# Side-chain replacements in a minibinder against an Arcticibacter DUF2383 protein

The target is a DUF2383 domain-containing protein from Arcticibacter, possibly just one domain of it. The site is a helical surface that mixes exposed hydrophobic side chains with polar and charged ones.

Target sequence: MSYSENYNKQLHRLYKILQASHKGYLEAKNHTESSELKDLFEKYAIDRELLTQQMRDKIAHYGGNADLDHDDAVGLLHRGWLSLKTSLTANTAQNILESCRNADQVALDAYDDALQGEILNDFELKTFLMEQRLNINENYTELDRRYFSLFKKNPSL

Starting 64-residue minibinder: SVIDDLMRRVRNDEIPESELENEFFDALGRLEAAGGSDAELREFLRQGHVVIDEFRRLARLRQQ

In silico complex, binder last:
């Protein structure tokens, strides 16, 4: 059973981000009236729940415990999904979409940071993180496209 | 292709695991830098799993 303290720290940080994004997309779904946006946010909440469970299982596989409290994720949670909390108070679809998009960018950056770390030569773990990052990026790209389509159109010429 | 070459070297016992992993990630990095789509990256990762699984299967068998 080979499990470094650095793997534990990095994986738990990502786990907390995934938990927050799952809850965040559920909140976004519940605070929008658009059936199209409700369907999108529901799909993303489901995707994040799956990623969260996968990460929980991966932590356990390496001998860790996903339920342990780790302070390293607090700053990322504040930058990402705290902004959504403010947008839900404002209750506009544009602000909610923008906050979700920004929070997914924070998540992508956190995965990139982890992939630069001590995970370098662990094929199973590196490919696992890359595969999760691809799922998040696919969600982000579609969210970004919809945000610009609905609220940030190209200028008329 | 890089994946086909790696598999051939694996089957011929011409590559240790650490070198296999390094070459795989170097090739993946080049695909990313060349603007590989998410679908292309996902398929490349799937092919990498196939190669590594075969390496480990053959390594186990060679140990008797």
């Amino acid at each position: 059973m080979s499990y470094s303290e650095n793997y534990n720290k990095q994986l738990h940080r990502l786990y907390k981000i995934l938990q927050a994004s799952h809850k965040g997309y559920l909140e976004a779904k519940n605070h929008t009236e658009s059936s199209e946006l409700k369907d999108l946010f529901e799909k993303y909440a489901i995707d994040r729940e799956l990623l969260t469970q996968q990460m929980r299982d991966k932590i356990a596989h390496y001998g860790g415990n996903a339920d342990l409290d780790h302070d390293d994720a607090v700053g990322l949670l504040h930058r990402g999904w705290l902004s959504l909390k403010t947008s839900l108070t404002a209750n506009t679809a544009q602000n909610i979409l923008e906050s979700c998009r920004n929070a997914d960018q924070v998540a992508l950056d956190a995965y990139d940071d982890a992939l630069q770390g001590e995970i370098l030569n662990d094929f199973e773990l590196k490919t696992f993180l890359m595969e999760q990052r691809l799922n998040i990026n696919e969600n982000y790209t579609e969210l970004d496209r919809r945000y610009f389509s609905l609220f940030k159109k190209n200028p008329s010429l | 292709s890089v994946i086909d070459d790696l598999m051939r070297r694996v089957r011929n016992d011409e590559i240790p695991e650490s070198e296999l992993e390094n070459e795989f990630f170097d090739a993946l990095g080049r695909l990313e830098a060349a603007g590989g789509s998410d679908a292309e990256l996902r398929e490349f990762l799937r092919q990498g799993h196939v190669v590594i699984d075969e390496f480990r299967r053959l390594a186990r068998l060679r140990q008797q």

All structures and binding effects here come from evaluating computer-modelled complexes, and none is measured.

The site runs from target Phe123 and Glu124, through Thr127 and Met130, to Leu134 and Glu138. The binder covers it with helices 2 and 3. Each design makes one replacement in the current lead, initially the starting sequence, and is compared with that lead.

## Asparagine 12 to arginine

Binder Asn12 sits in helix 1 and has no consistent contact with the target. With arginine, predicted binding is about the same, and the replacement is not kept. The longer, positive side chain finds no steady partner either.

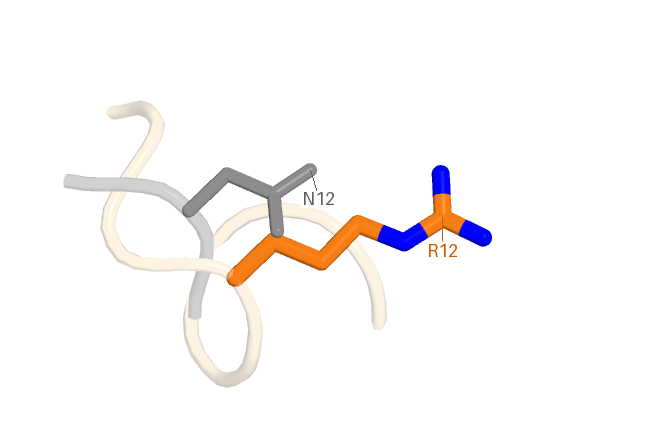
Asparagine 12 to arginine, with the old side chain gray and the new one orange; target residues, blue in close-ups, are too distant to appear. In every panel, a dashed line is a polar contact in that particular model; some don't hold up in repeat predictions, and the text doesn't count them.

## Phenylalanine 25 to tyrosine

Binder Phe25, in helix 2, rests against target Phe123, Lys126 and Thr127. Tyrosine is computed to be strongly unfavorable, so phenylalanine stays. The variant cannot be placed reliably on the target. Tyrosine adds only a hydroxyl, which suggests that this spot has little tolerance for extra length or polarity.

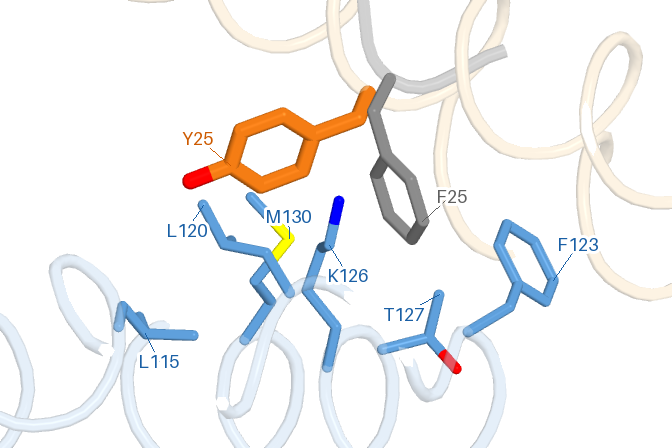
Phenylalanine 25 to tyrosine, among target residues including Phe123, Lys126, Thr127 and Met130.

## Asparagine 22 to phenylalanine

Asn22, in binder helix 2, only grazes target Asn121. The predicted effect of phenylalanine is negative, and the lead is unchanged. No dependable bound arrangement emerges, so contacts cannot explain the loss, though a large hydrophobic ring may be a poor match for this polar edge.

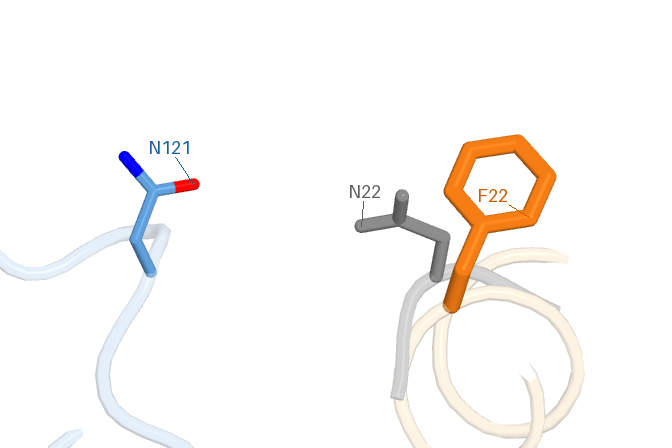
Asparagine 22 to phenylalanine, beside target Asn121.

## Leucine 45 to isoleucine

Binder Leu45, in helix 3, lies against target Thr127 and Met130. Isoleucine is predicted to boost binding, and this design becomes the current lead.

Ile45 still touches Thr127 but trades Met130 for target Glu131, while binder His49 loses its hydrogen bond to that glutamate. Isoleucine is the same size as leucine but branches nearer the backbone, so the gain probably reflects a shape that sits better against the target helix.

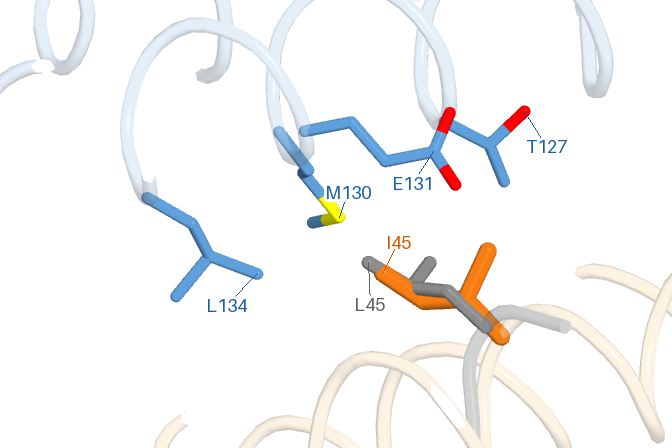
Leucine 45 to isoleucine, with target Thr127, Met130, Glu131 and Leu134.

## Phenylalanine 25 to glutamine

In the current lead, binder Phe25 touches target Met130 as well as Phe123, Lys126 and Thr127. The glutamine design comes out far behind in the prediction and is dropped. Its position on the target is uncertain. A flexible, polar amide presumably cannot stand in for a flat hydrophobic ring among these neighbors.

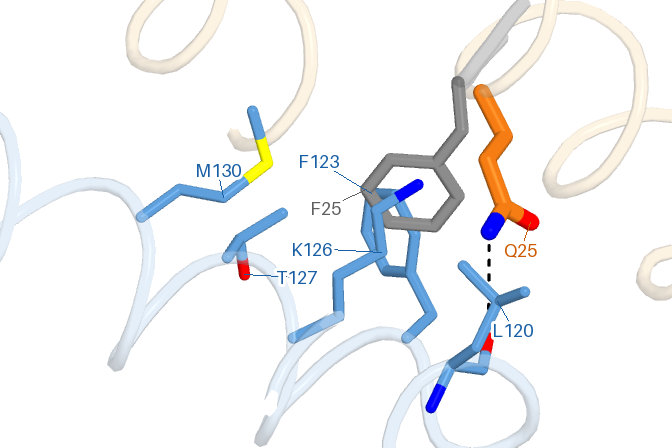
Phenylalanine 25 to glutamine, near target Leu120, Phe123, Lys126, Thr127 and Met130.

## Glutamine 63 to alanine

Gln63, near the end of binder helix 3, makes no lasting target contact. Alanine is computed to be roughly neutral and is not adopted. It also stays clear of the target, and its general preference for helices brings no evident benefit.

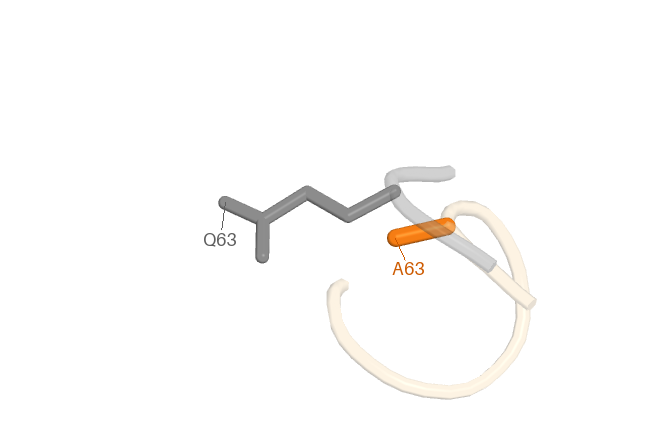
Glutamine 63 to alanine, with no target residue near enough to draw.

## Aspartate 53 to asparagine

Binder Asp53, in helix 3, has no steady partner on the target. Asparagine leaves predicted binding essentially unchanged, so aspartate remains. The amide gains no contact, and the negative charge it removes seems to matter little in this lead.

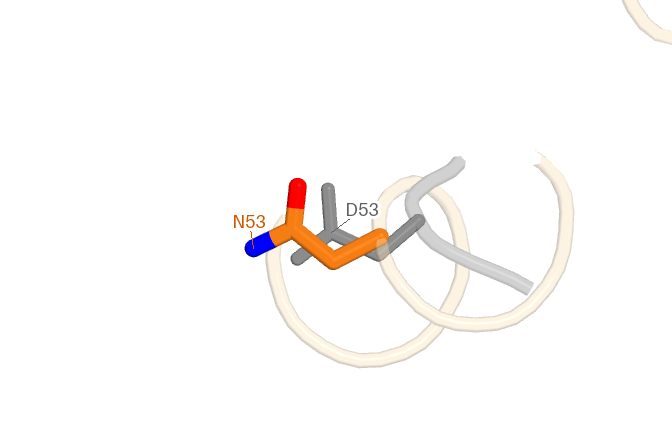
Aspartate 53 to asparagine, with no target residue in drawing range.

## Asparagine 12 to arginine, alongside Ile45

This helix 1 replacement is now made in the lead carrying Ile45, where binder Asn12 still does not engage the target. The two designs come out about level in the prediction, and asparagine stays. Arg12 again forms no stable contact.

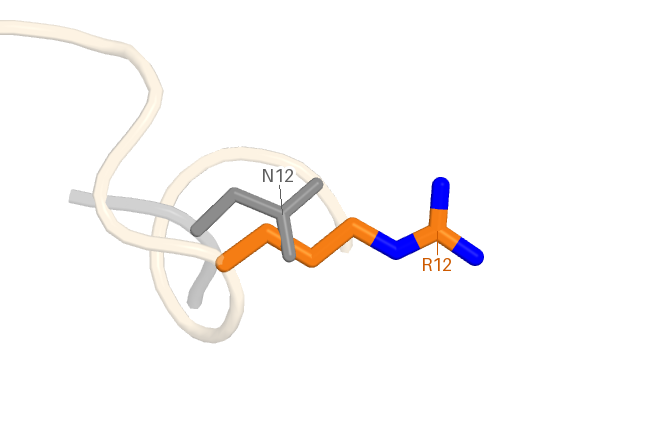
Asparagine 12 to arginine, too far from the target for any of its residues to be shown.

## Isoleucine 52 to valine

Ile52, in binder helix 3, leans on target Phe123. The predicted effect of valine is positive, making this design the current lead, with Ile45 retained.

Val52 keeps the Phe123 contact with one carbon fewer, which may let the helix settle more comfortably against the ring. Binder Asp53 now lies near the like-charged target Glu124, normally a drawback, so the contacts alone do not explain the gain.

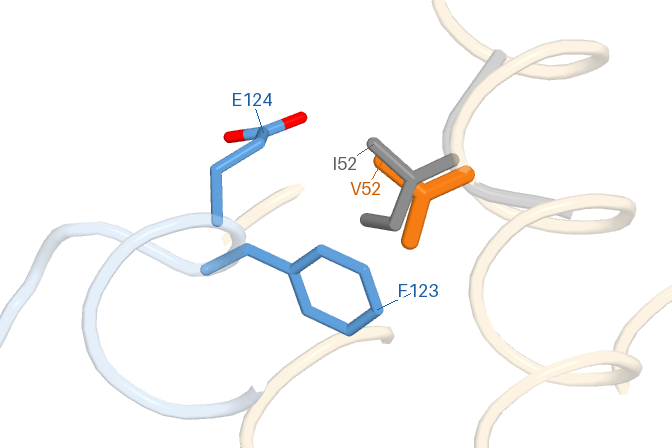
Isoleucine 52 to valine, next to target Phe123 and Glu124.

## Arginine 42 to aspartate

Binder Arg42, in helix 3, lies along target Leu134 and forms a salt bridge with Glu138. Aspartate is predicted to diminish binding sharply and is discarded. The model gives no trustworthy placement for this design. Aspartate is probably too short to cover Leu134, and it puts a negative charge where Glu138 had a positive partner.

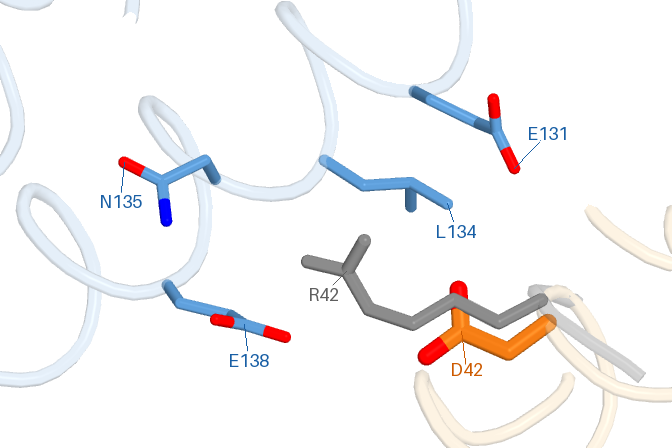
Arginine 42 to aspartate, overlaid on the earlier design's pose, with target Glu131, Leu134, Asn135 and Glu138.

## Phenylalanine 25 to serine

The ring of binder Phe25 spans target Phe123, Lys126, Thr127 and Met130. Serine has a large negative predicted effect, and the lead stands. No well-defined complex results, plausibly because a small polar side chain leaves most of the ring's space empty.

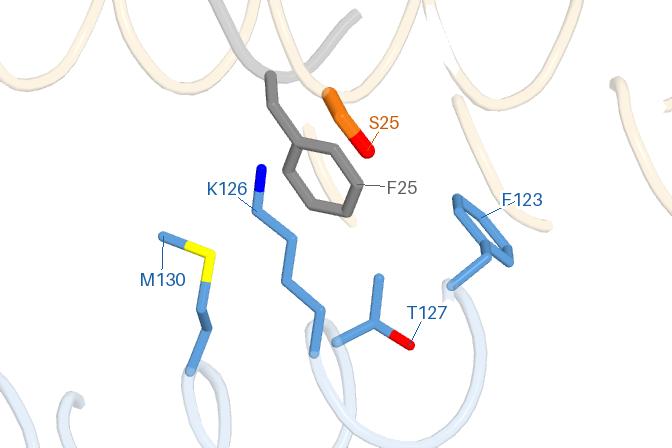
Phenylalanine 25 to serine, facing target Phe123, Lys126, Thr127 and Met130.

## Phenylalanine 25 to tryptophan

Here binder Phe25, with the same target neighbors, becomes a larger aromatic residue. Tryptophan is computed to be highly unfavorable and is not kept.

Trp25 nevertheless touches all of those neighbors. In addition, binder Asp38 gains contact with target Leu134 and a hydrogen bond to Asn137, and binder His49 gains packing against target Thr127. These contacts do not account for the loss. Together with tyrosine, glutamine and serine, the result suggests that the position needs both the size and the nonpolar character of phenylalanine.

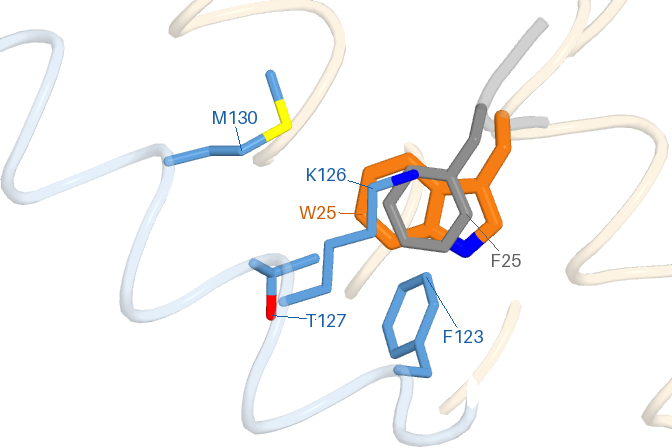
Phenylalanine 25 to tryptophan, with target Phe123, Lys126, Thr127 and Met130.

## Arginine 42 to lysine

Binder Arg42 meets target Leu134 and pairs with Glu138. Lysine makes little difference to predicted binding, so the lead keeps arginine. Lys42 preserves both interactions and adds a hydrogen bond to target Asn135, with no clear payoff. A long chain with a positive tip appears to be what counts.

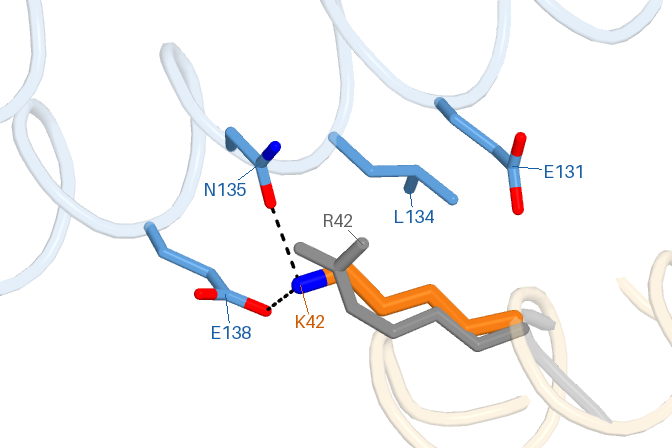
Arginine 42 to lysine, near target Glu131, Leu134, Asn135 and Glu138.

## Glycine 48 to phenylalanine

Gly48, in binder helix 3, makes only glancing contact with target Phe123. The phenylalanine design falls far behind in the prediction and is set aside. Its bound orientation is unresolved. Glycine's lack of a side chain may leave room for Phe123 that a second ring would take away.

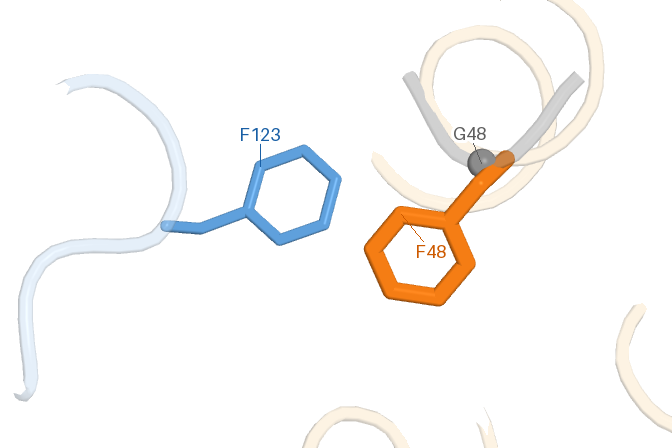
Glycine 48 to phenylalanine, overlaid on the earlier design's pose, beside target Phe123.

## Aspartate 38 to serine

Binder Asp38, in helix 3, touches target Glu138, bringing two negative charges close together. Serine is computed to be favorable and joins Ile45 and Val52 in the current lead.

Ser38 stays against Glu138 and now hydrogen-bonds to it. The likely benefit is that a repelling carboxylate gives way to a neutral hydrogen-bond donor, although this design cannot separate the lost repulsion from the new bond.

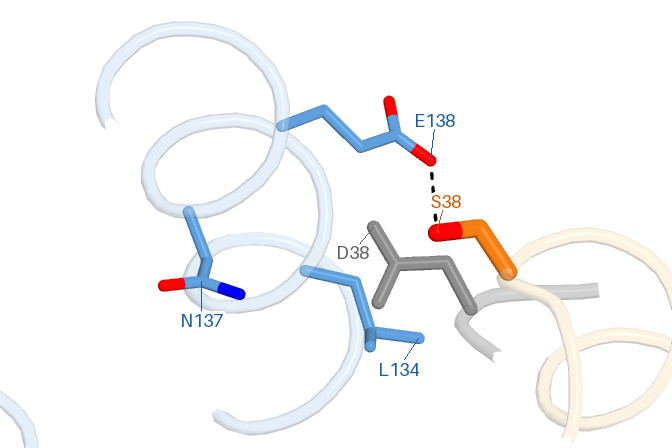
Aspartate 38 to serine, with target Leu134, Asn137 and Glu138.

## Arginine 42 to phenylalanine

One helical turn from Ser38, binder Arg42 still contacts target Leu134 and bridges to Glu138. Phenylalanine is predicted to diminish binding, and arginine stays. Phe42 lies against target Glu131 and Leu134, but the salt bridge is gone. Given the lysine and aspartate results, hydrophobic contact seems to do only part of this position's job, with positive charge supplying the rest.

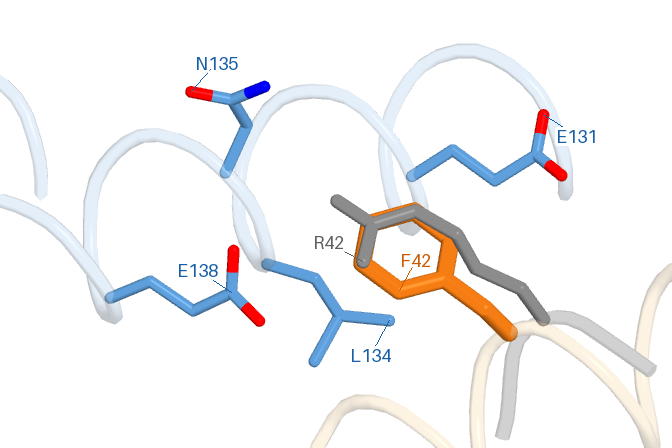
Arginine 42 to phenylalanine, among target Glu131, Leu134, Asn135 and Glu138.

## Phenylalanine 24 to tyrosine

Binder Phe24, in helix 2, sits against target Phe123. The predicted effect of tyrosine is strongly negative, and it is not carried forward. The complex cannot be modelled with confidence. One possibility is that the hydroxyl ends up in a tight, nonpolar space without a hydrogen-bond partner.

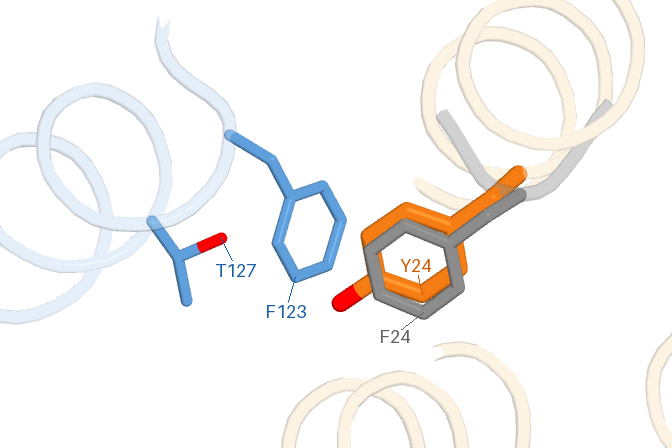
Phenylalanine 24 to tyrosine, near target Phe123 and Thr127.

## The design with Ser38, Ile45 and Val52

The best design overall is: SVIDDLMRRVRNDEIPESELENEFFDALGRLEAAGGSSAELREFIRQGHVVVDEFRRLARLRQQ

It combines leucine 45 to isoleucine, isoleucine 52 to valine and aspartate 38 to serine. It comes out far ahead of the starting design in the prediction, and its interface is modelled with confidence.

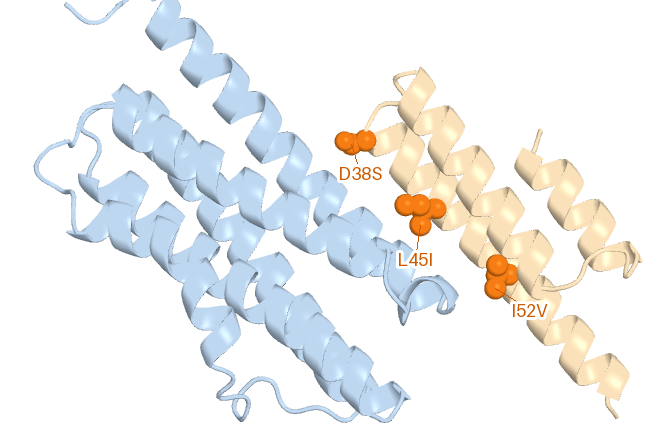
The whole final complex, with the target pale blue, the binder pale orange and the side chains that differ from the start as orange spheres.

## What this target wants from a binder

Around target Phe123, the predictions favor closely fitted nonpolar residues on the binder: phenylalanine at 24 and 25, valine over isoleucine at 52, and glycine over a bulky ring at 48. In the middle of the site, they prefer isoleucine to leucine at 45, against target Thr127 and Glu131. Near target Leu134 and Glu138, they favor a long positive side chain at 42, either arginine or lysine, and a small neutral hydrogen-bond donor, serine, at 38.

The modelled interface also includes binder Glu21 on target Phe123, Leu28 on Met130, Leu41 on Leu134, His49 hydrogen-bonded to Thr127, and Arg56 paired with Glu124. These positions are never varied, so their preferences remain open.

The predictions argue against acidic residues facing Glu138, an aromatic ring at binder position 22, 42 or 48, tyrosine at 24, and smaller, larger or more polar substitutes for Phe25. The replacements tried at 12, 53 and 63, which make no steady target contact, leave predicted binding about where it is.